Q: Here is the target, a sequence from ankyrin repeat and SOCS box protein 12-like isoform X3 of Adelges cooleyi: MLCNYAEQLEDSICGMSSEVEEICAAASSNGHLECLKYLHENGCPWNETTTLNAVSYGHLECLRYAIQNGCPYDTEKVEIALFEMYAEKK

And here is the starting 87-residue minibinder: NNNDGRPLSKAEVAELKLIVEILKLILTDLLEEIAAQGNEGKPSKKQERILKRMAIMDSMIGEDAKKHPEIVKGVDALKARIYKKLQ

A model of the two together, with the target as the first chain:
Amino acid sequence: MLCNYAEQLEDSICGMSSEVEEICAAASSNGHLECLKYLHENGCPWNETTTLNAVSYGHLECLRYAIQNGCPYDTEKVEIALFEMYAEKK
Amino acid sequence: NNNDGRPLSKAEVAELKLIVEILKLILTDLLEEIAAQGNEGKPSKKQERILKRMAIMDSMIGEDAKKHPEIVKGVDALKARIYKKLQ
Repeated sequence: MLCNYAEQLEDSICGMSSEVEEICAAASSNGHLECLKYLHENGCPWNETTTLNAVSYGHLECLRYAIQNGCPYDTEKVEIALFEMYAEKK
Repeated sequence: NNNDGRPLSKAEVAELKLIVEILKLILTDLLEEIAAQGNEGKPSKKQERILKRMAIMDSMIGEDAKKHPEIVKGVDALKARIYKKLQ
């Protein structure tokens, strides 16, 4: 299932904005780029958790997408995580 | 030694290019934030942070990046953009 998150988004819009933001964060933490794109294109809000999850779990395409499209992020945390991730690969 | 004597794999090169691209986005956002604040938000301190991060990037990514011209070109373009924005 490419976008199980679409069903979650519809359910969350009815009730709770904090649950809605968790949907994007979950897509990001799992590296599901196409689902993250779908969620954002359909109005799912996102916050620093989305960007932090992307970098913390090593999902660089999700991170790039989120930053390119204005997702909030803590610059220092993301930069440090990027450098640590790359240095650890050496 | 994986990084000293042999080329990075195609996947490793793509990942490095992506990391450099992301760093360019982050630094661009910081530079635009400084410009939007004008003289009120202590922009020299944010500028120092940007330059420090660029130097760290050179130290860590540049060793592997020197083996791959596409990555070197991306890093050089990033540096040129940063210097232009800091004027």

How does it sit?

A: Two binder helices lie against a mostly helical surface. On the first, L18, I19, I22, L25 and I26 cover the target's stretch from L60 to Y73, while E15 and E21 pair with target K89 and R64. The second offers arginines to target E76 and E79, and M60 to target F83. All structures and outcomes here are computed, not measured, and real binding may differ.

Q: Taking that as the reference, would binding suffer with L16F+E21R+D64E?

A: Yes, predicted binding suffers badly, and no reliable pose emerges. Binder E21 forms a salt bridge with target R64, so arginine there may bring repulsion. The other replacements both alter contacts with target Y86 and could contribute.

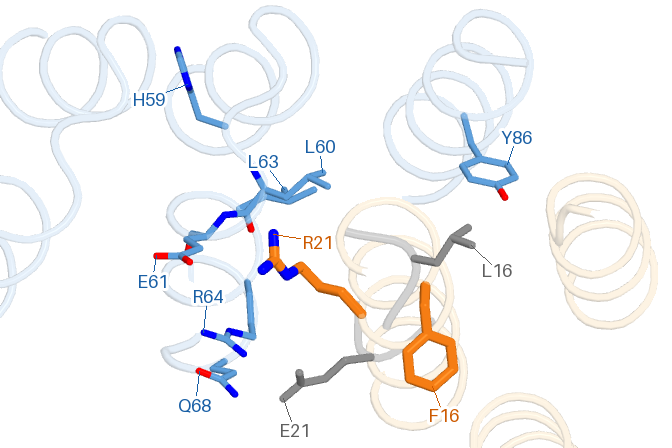
E21R and L16F near target R64 and Y86, with old side chains gray, new ones orange and target residues blue. Here and below, any dashes link polar atoms that lie close in one sampled model; the text goes by what most predictions agree on, which may be fewer bonds.

Q: Tell me whether E21L+I22F affects binding.

A: It seems to: predicted binding weakens sharply, leaving the pose uncertain. Leucine cannot pair with target R64, and phenylalanine may crowd the space I22 fills among target L60, L63 and R64.

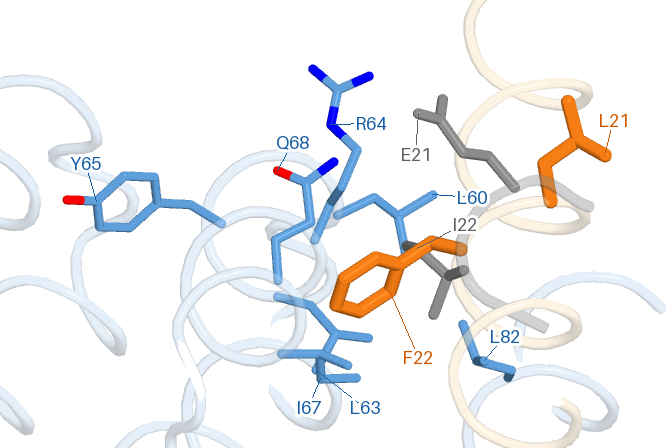
I22F and E21L beside target L60, L63 and R64.

Q: Is E21I+L27I+D64N an upgrade over the reference?

A: No, it is a steep predicted downgrade, without a dependable pose. Binder L27 has no lasting contact, so the likelier causes are losing the salt bridge to target R64 or altering the hydrogen bond to target Y86.

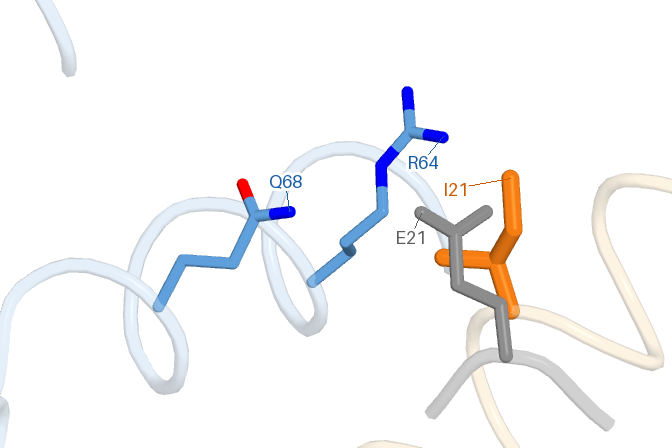
E21I beside target R64 and Q68.

Q: Would E15M+L16F outcompete the reference?

A: No, it is expected to lose heavily, and its placement is unclear. Methionine gives up the charge pairing with target K89, and phenylalanine may fit poorly where L16 meets target Y86.

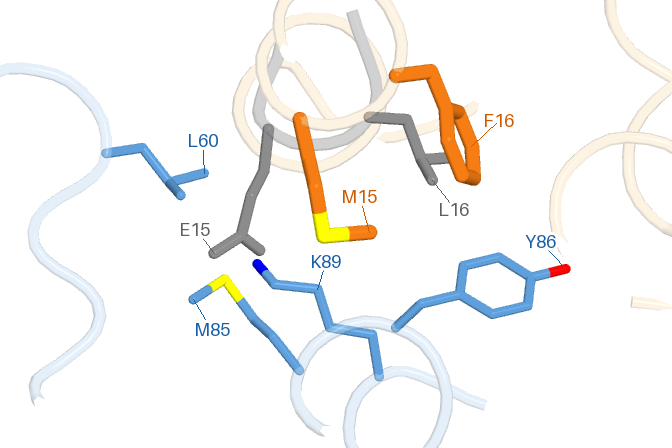
E15M and L16F near target L60, Y86 and K89.

Q: Tell me if L23Y+I26A compromises binding.

A: Yes, modelled binding is compromised, with no convincing pose. Alanine probably cannot cover target I67 and Y73 as isoleucine does, while tyrosine adds bulk where L23 meets target L82.

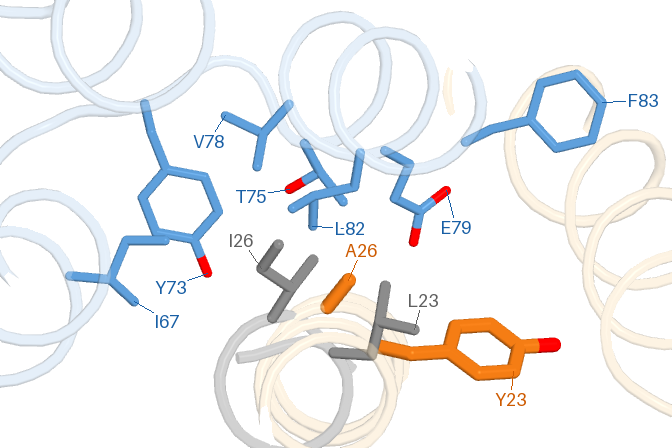
I26A and L23Y near target I67, Y73 and L82.

Q: Is the interaction likely to be reinforced by I22M+L30E?

A: No, it is likely left as is. Flexible M22 keeps target L63 and R64, trading L60 for I67 and L82. Binder E30 settles against target T75 but approaches the like-charged E79. With neighbouring contacts also shifting, gains and losses may cancel.

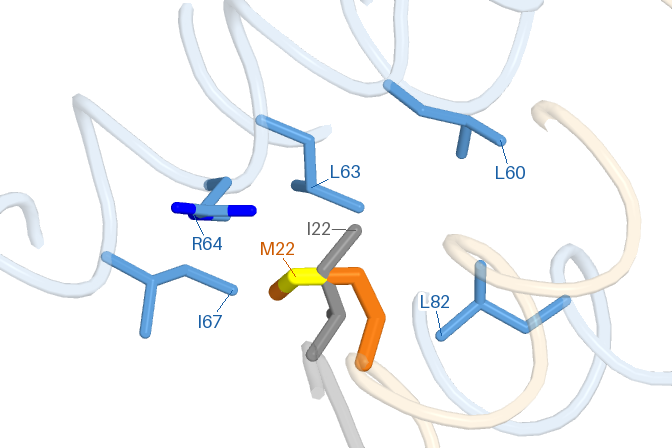
I22M among target L60, L63, R64, I67 and L82.

Q: If L18I+I56L were made, would binding suffer?

A: No, it should hold steady in the model. Binder I18 keeps target L60 and R64 but drops E61. Binder L56 gains target F83, while I19 loses target Y86, apparently an even exchange.

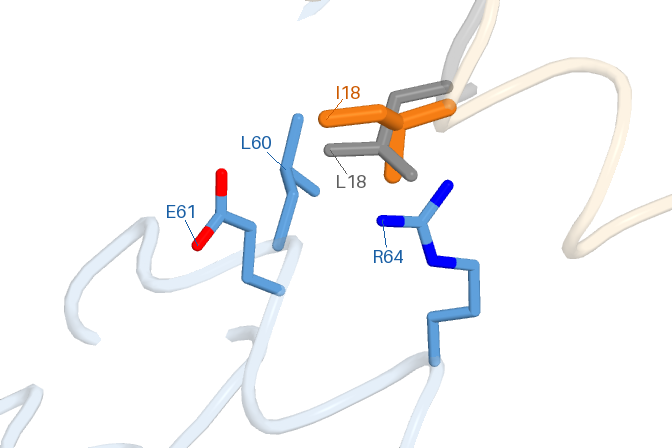
L18I beside target L60, E61 and R64.

Q: Does L25W+I26Q affect binding?

A: It seems to: predicted binding falls steeply, and no trustworthy pose remains. Tryptophan may be too large where L25 meets target I67 and Q68, and polar glutamine may poorly replace I26 against target I67 and Y73.

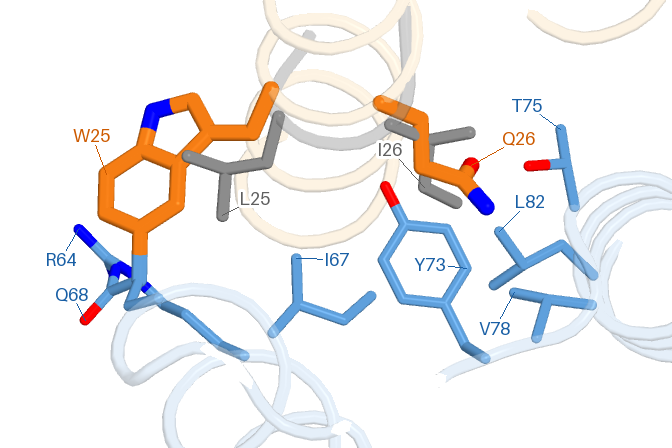
L25W and I26Q near target I67, Q68 and Y73.

Q: Is I56M+M57V an upgrade?

A: No, it is a predicted sideways move. Binder M56 reaches target E79, while position 57 stays clear of the target. The backbone of binder I61 gains a hydrogen bond to target Y86, but E21 loses its snug fit against target R64.

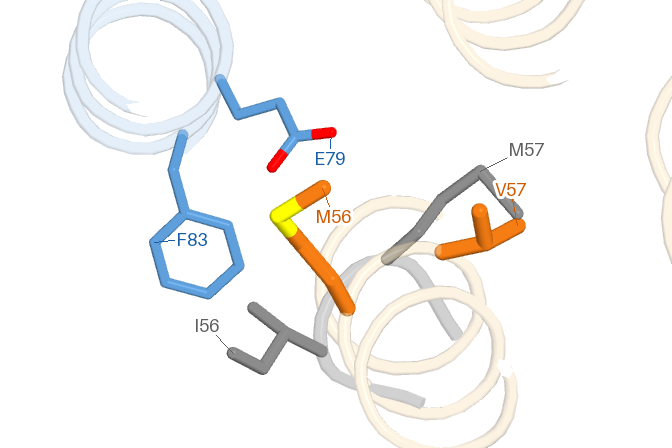
I56M and M57V near target E79 and F83.

Q: Would L18M+E21A outcompete the reference?

A: No, plausibly it would lose, and its pose is unresolved. Both positions touch target R64. Losing the salt bridge again is the natural suspect, though this candidate cannot separate the replacements.

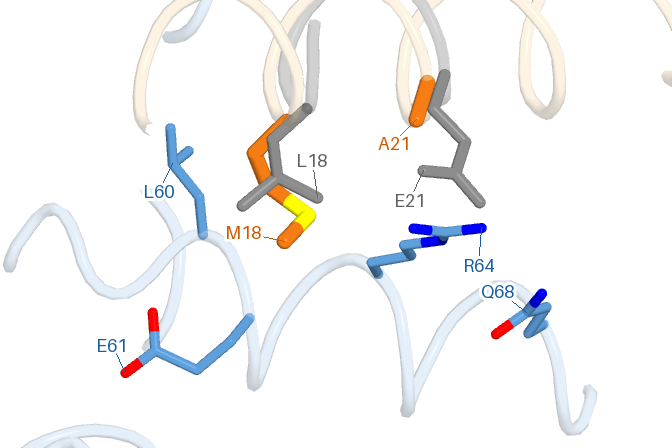
L18M and E21A near target L60, E61 and R64.

Q: Does D4S+L18M+M60F compromise binding?

A: It doesn't; predicted binding strengthens greatly, and this becomes the reference. Where binder M60 touched only target F83, F60 spans L82, F83 and Y86, a hydrophobic patch suited to an aromatic ring. That is the likeliest explanation, though it is not isolated. Binder M18 keeps target L60 and R64, and S4 lies in a loop without lasting contact.

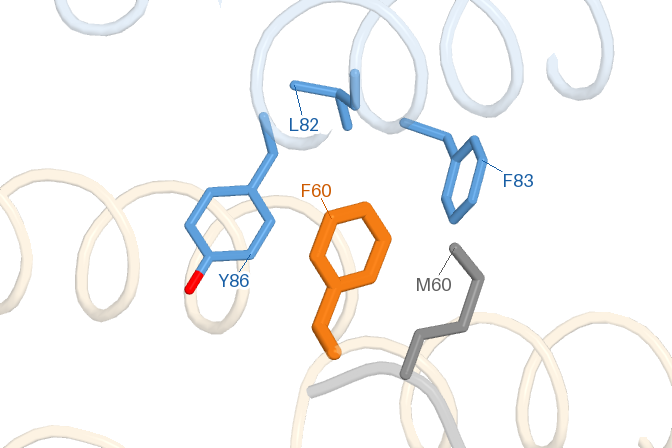
M60F against target L82, F83 and Y86.

Q: Is the interaction likely to be reinforced by E21Y+L25V+R53Y?

A: No, it is likely undermined severely, with no reliable pose. The tyrosines remove salt bridges to target R64 and E79, and valine offers less reach toward target I67 and Q68.

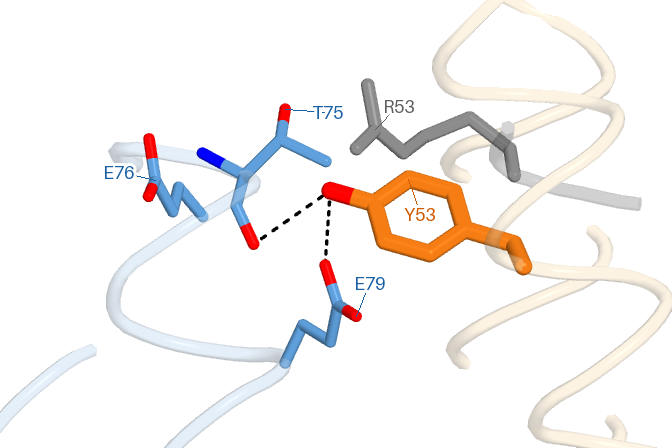
R53Y near target T75, E76 and E79.

Q: Would binding suffer with M57L+D64E?

A: No, it is predicted to improve, making this the reference. Neither position holds a steady target contact just before or after, so contacts don't explain it. Glutamate does favor helices more than aspartate, which might help.

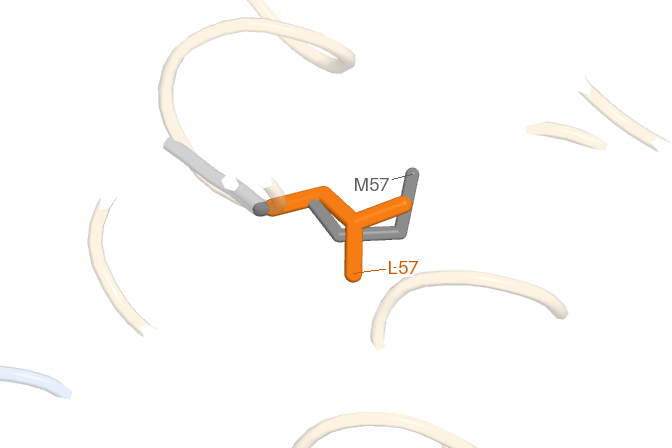
M57L, with no target residue close enough to draw.

Q: Tell me whether R53Y+F60H affects binding.

A: It seems to: modelled binding weakens and the pose shifts. Binder Y53 touches target F83 and hydrogen-bonds to E79, but the salt bridge is gone. Binder H60 leaves the target's L82, F83 and Y86 patch, making a backbone hydrogen bond with K90. Either change could be responsible.

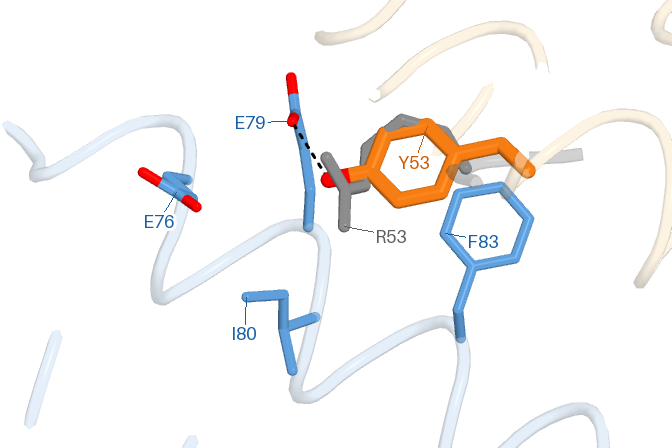
R53Y near target E76, E79 and F83.

Q: Is D29N+D58L an upgrade?

A: Yes, a predicted upgrade, and it becomes the reference. Binder N29 keeps the hydrogen bond to target Y73, L58 has no lasting contact, and binder K46 and R49 now engage target E76. Shedding negative charge may suit this acidic part of the target, but neither replacement is tested alone.

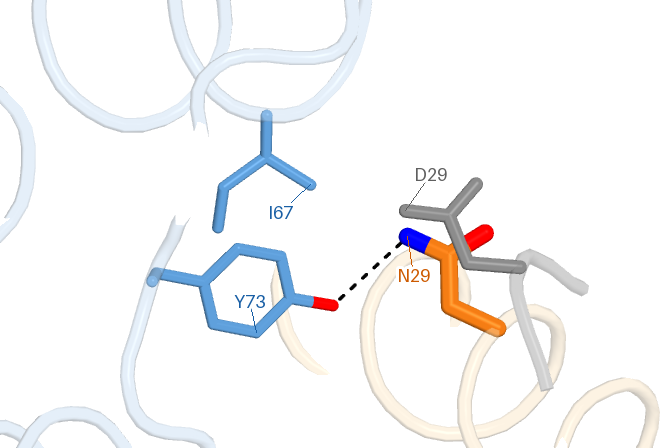
D29N beside target I67 and Y73.

Q: Would M18Y+I26R+K46H outcompete the reference?

A: No, it is expected to lose by far, with its placement uncertain. Arginine puts charge against target I67 and Y73, tyrosine may crowd target L60 and R64, and histidine offers less positive charge to target E76.

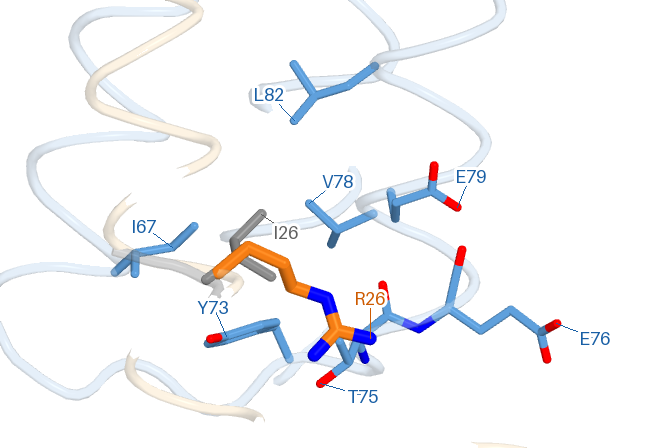
I26R near target I67, Y73 and V78.

Q: Tell me if L57F+F60H compromises binding.

A: No, predicted binding is intact, and the reference stays. Binder L57 by now touches target F83 and Y86, and F57 adds L82. Binder H60 keeps F83 and Y86, so histidine can serve here, perhaps helped by the neighbouring ring.

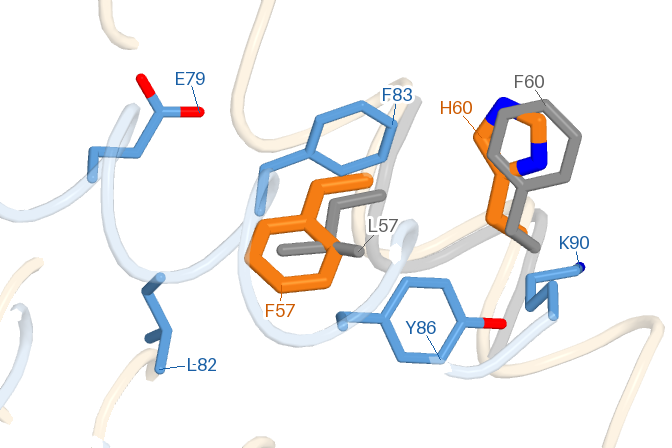
L57F and F60H near target L82, F83 and Y86.

Q: Is the interaction likely to be reinforced by I19V+L23M+R53S?

A: No, it is likely unchanged. Binder V19 swaps target L60 and M85 for Y86, and M23 only grazes target L82, as leucine did. Binder S53 trades salt bridges with target E76 and E79 for a hydrogen bond to E79, so arginine appears dispensable in this combination.

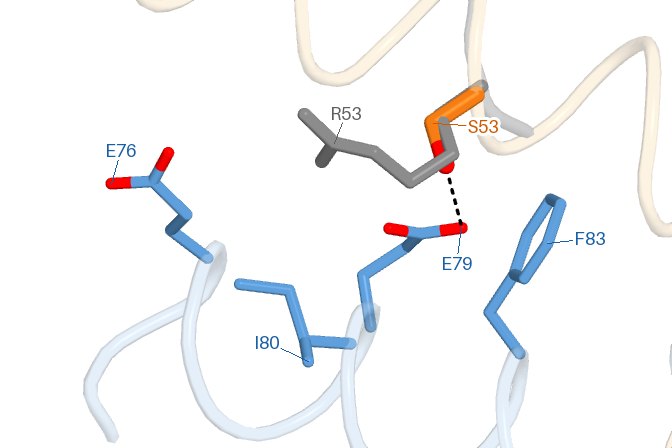
R53S near target E76, E79 and F83.

Q: Which design comes out best overall?

A: The one carrying D4S+L18M+D29N+M57L+D58L+M60F+D64E, predicted to bind far better than the start: NNNSGRPLSKAEVAELKMIVEILKLILTNLLEEIAAQGNEGKPSKKQERILKRMAILLSFIGEEAKKHPEIVKGVDALKARIYKKLQ

Its interface is modelled with confidence, and binder E64 now hydrogen-bonds to target Y86 and pairs with K90.

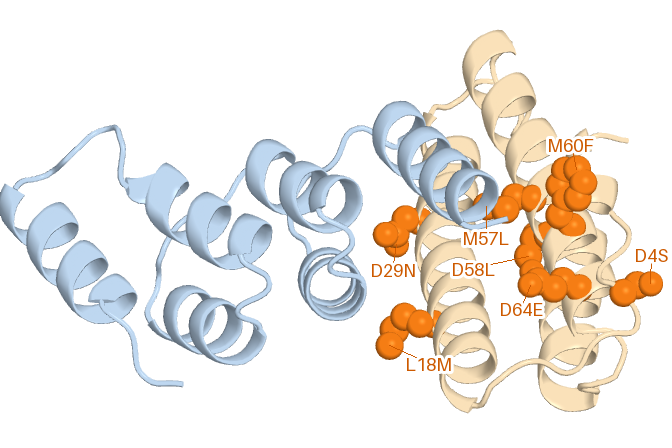
The final complex, target pale blue and binder pale orange, with side chains that differ from the start as orange spheres.

Q: What does this target want from a binder?

A: On the first helix, the predictions favor medium-sized hydrophobic side chains at 18, 19, 22, 25 and 26, covering target L60, L63, R64, I67 and Y73. They favor glutamate at binder 21 for target R64, and a hydrogen-bonding group at 29 for target Y73. Binder E15 usually pairs with target K89, though one candidate loses that bridge without predicted cost.

On the second helix, they favor a ring at 60 and a hydrophobic neighbour at 57 over target F83 and Y86, with glutamate at 64 near target K90. Basic residues at binder 46, 49 and 53 complement target E76 and E79, although serine can pass at 53.

They disfavor replacing binder E21 or I26, placing aromatic rings at 16, 18, 22, 23 or 25, and tyrosine at 53. Because every candidate combines replacements, these are patterns rather than verdicts on single residues.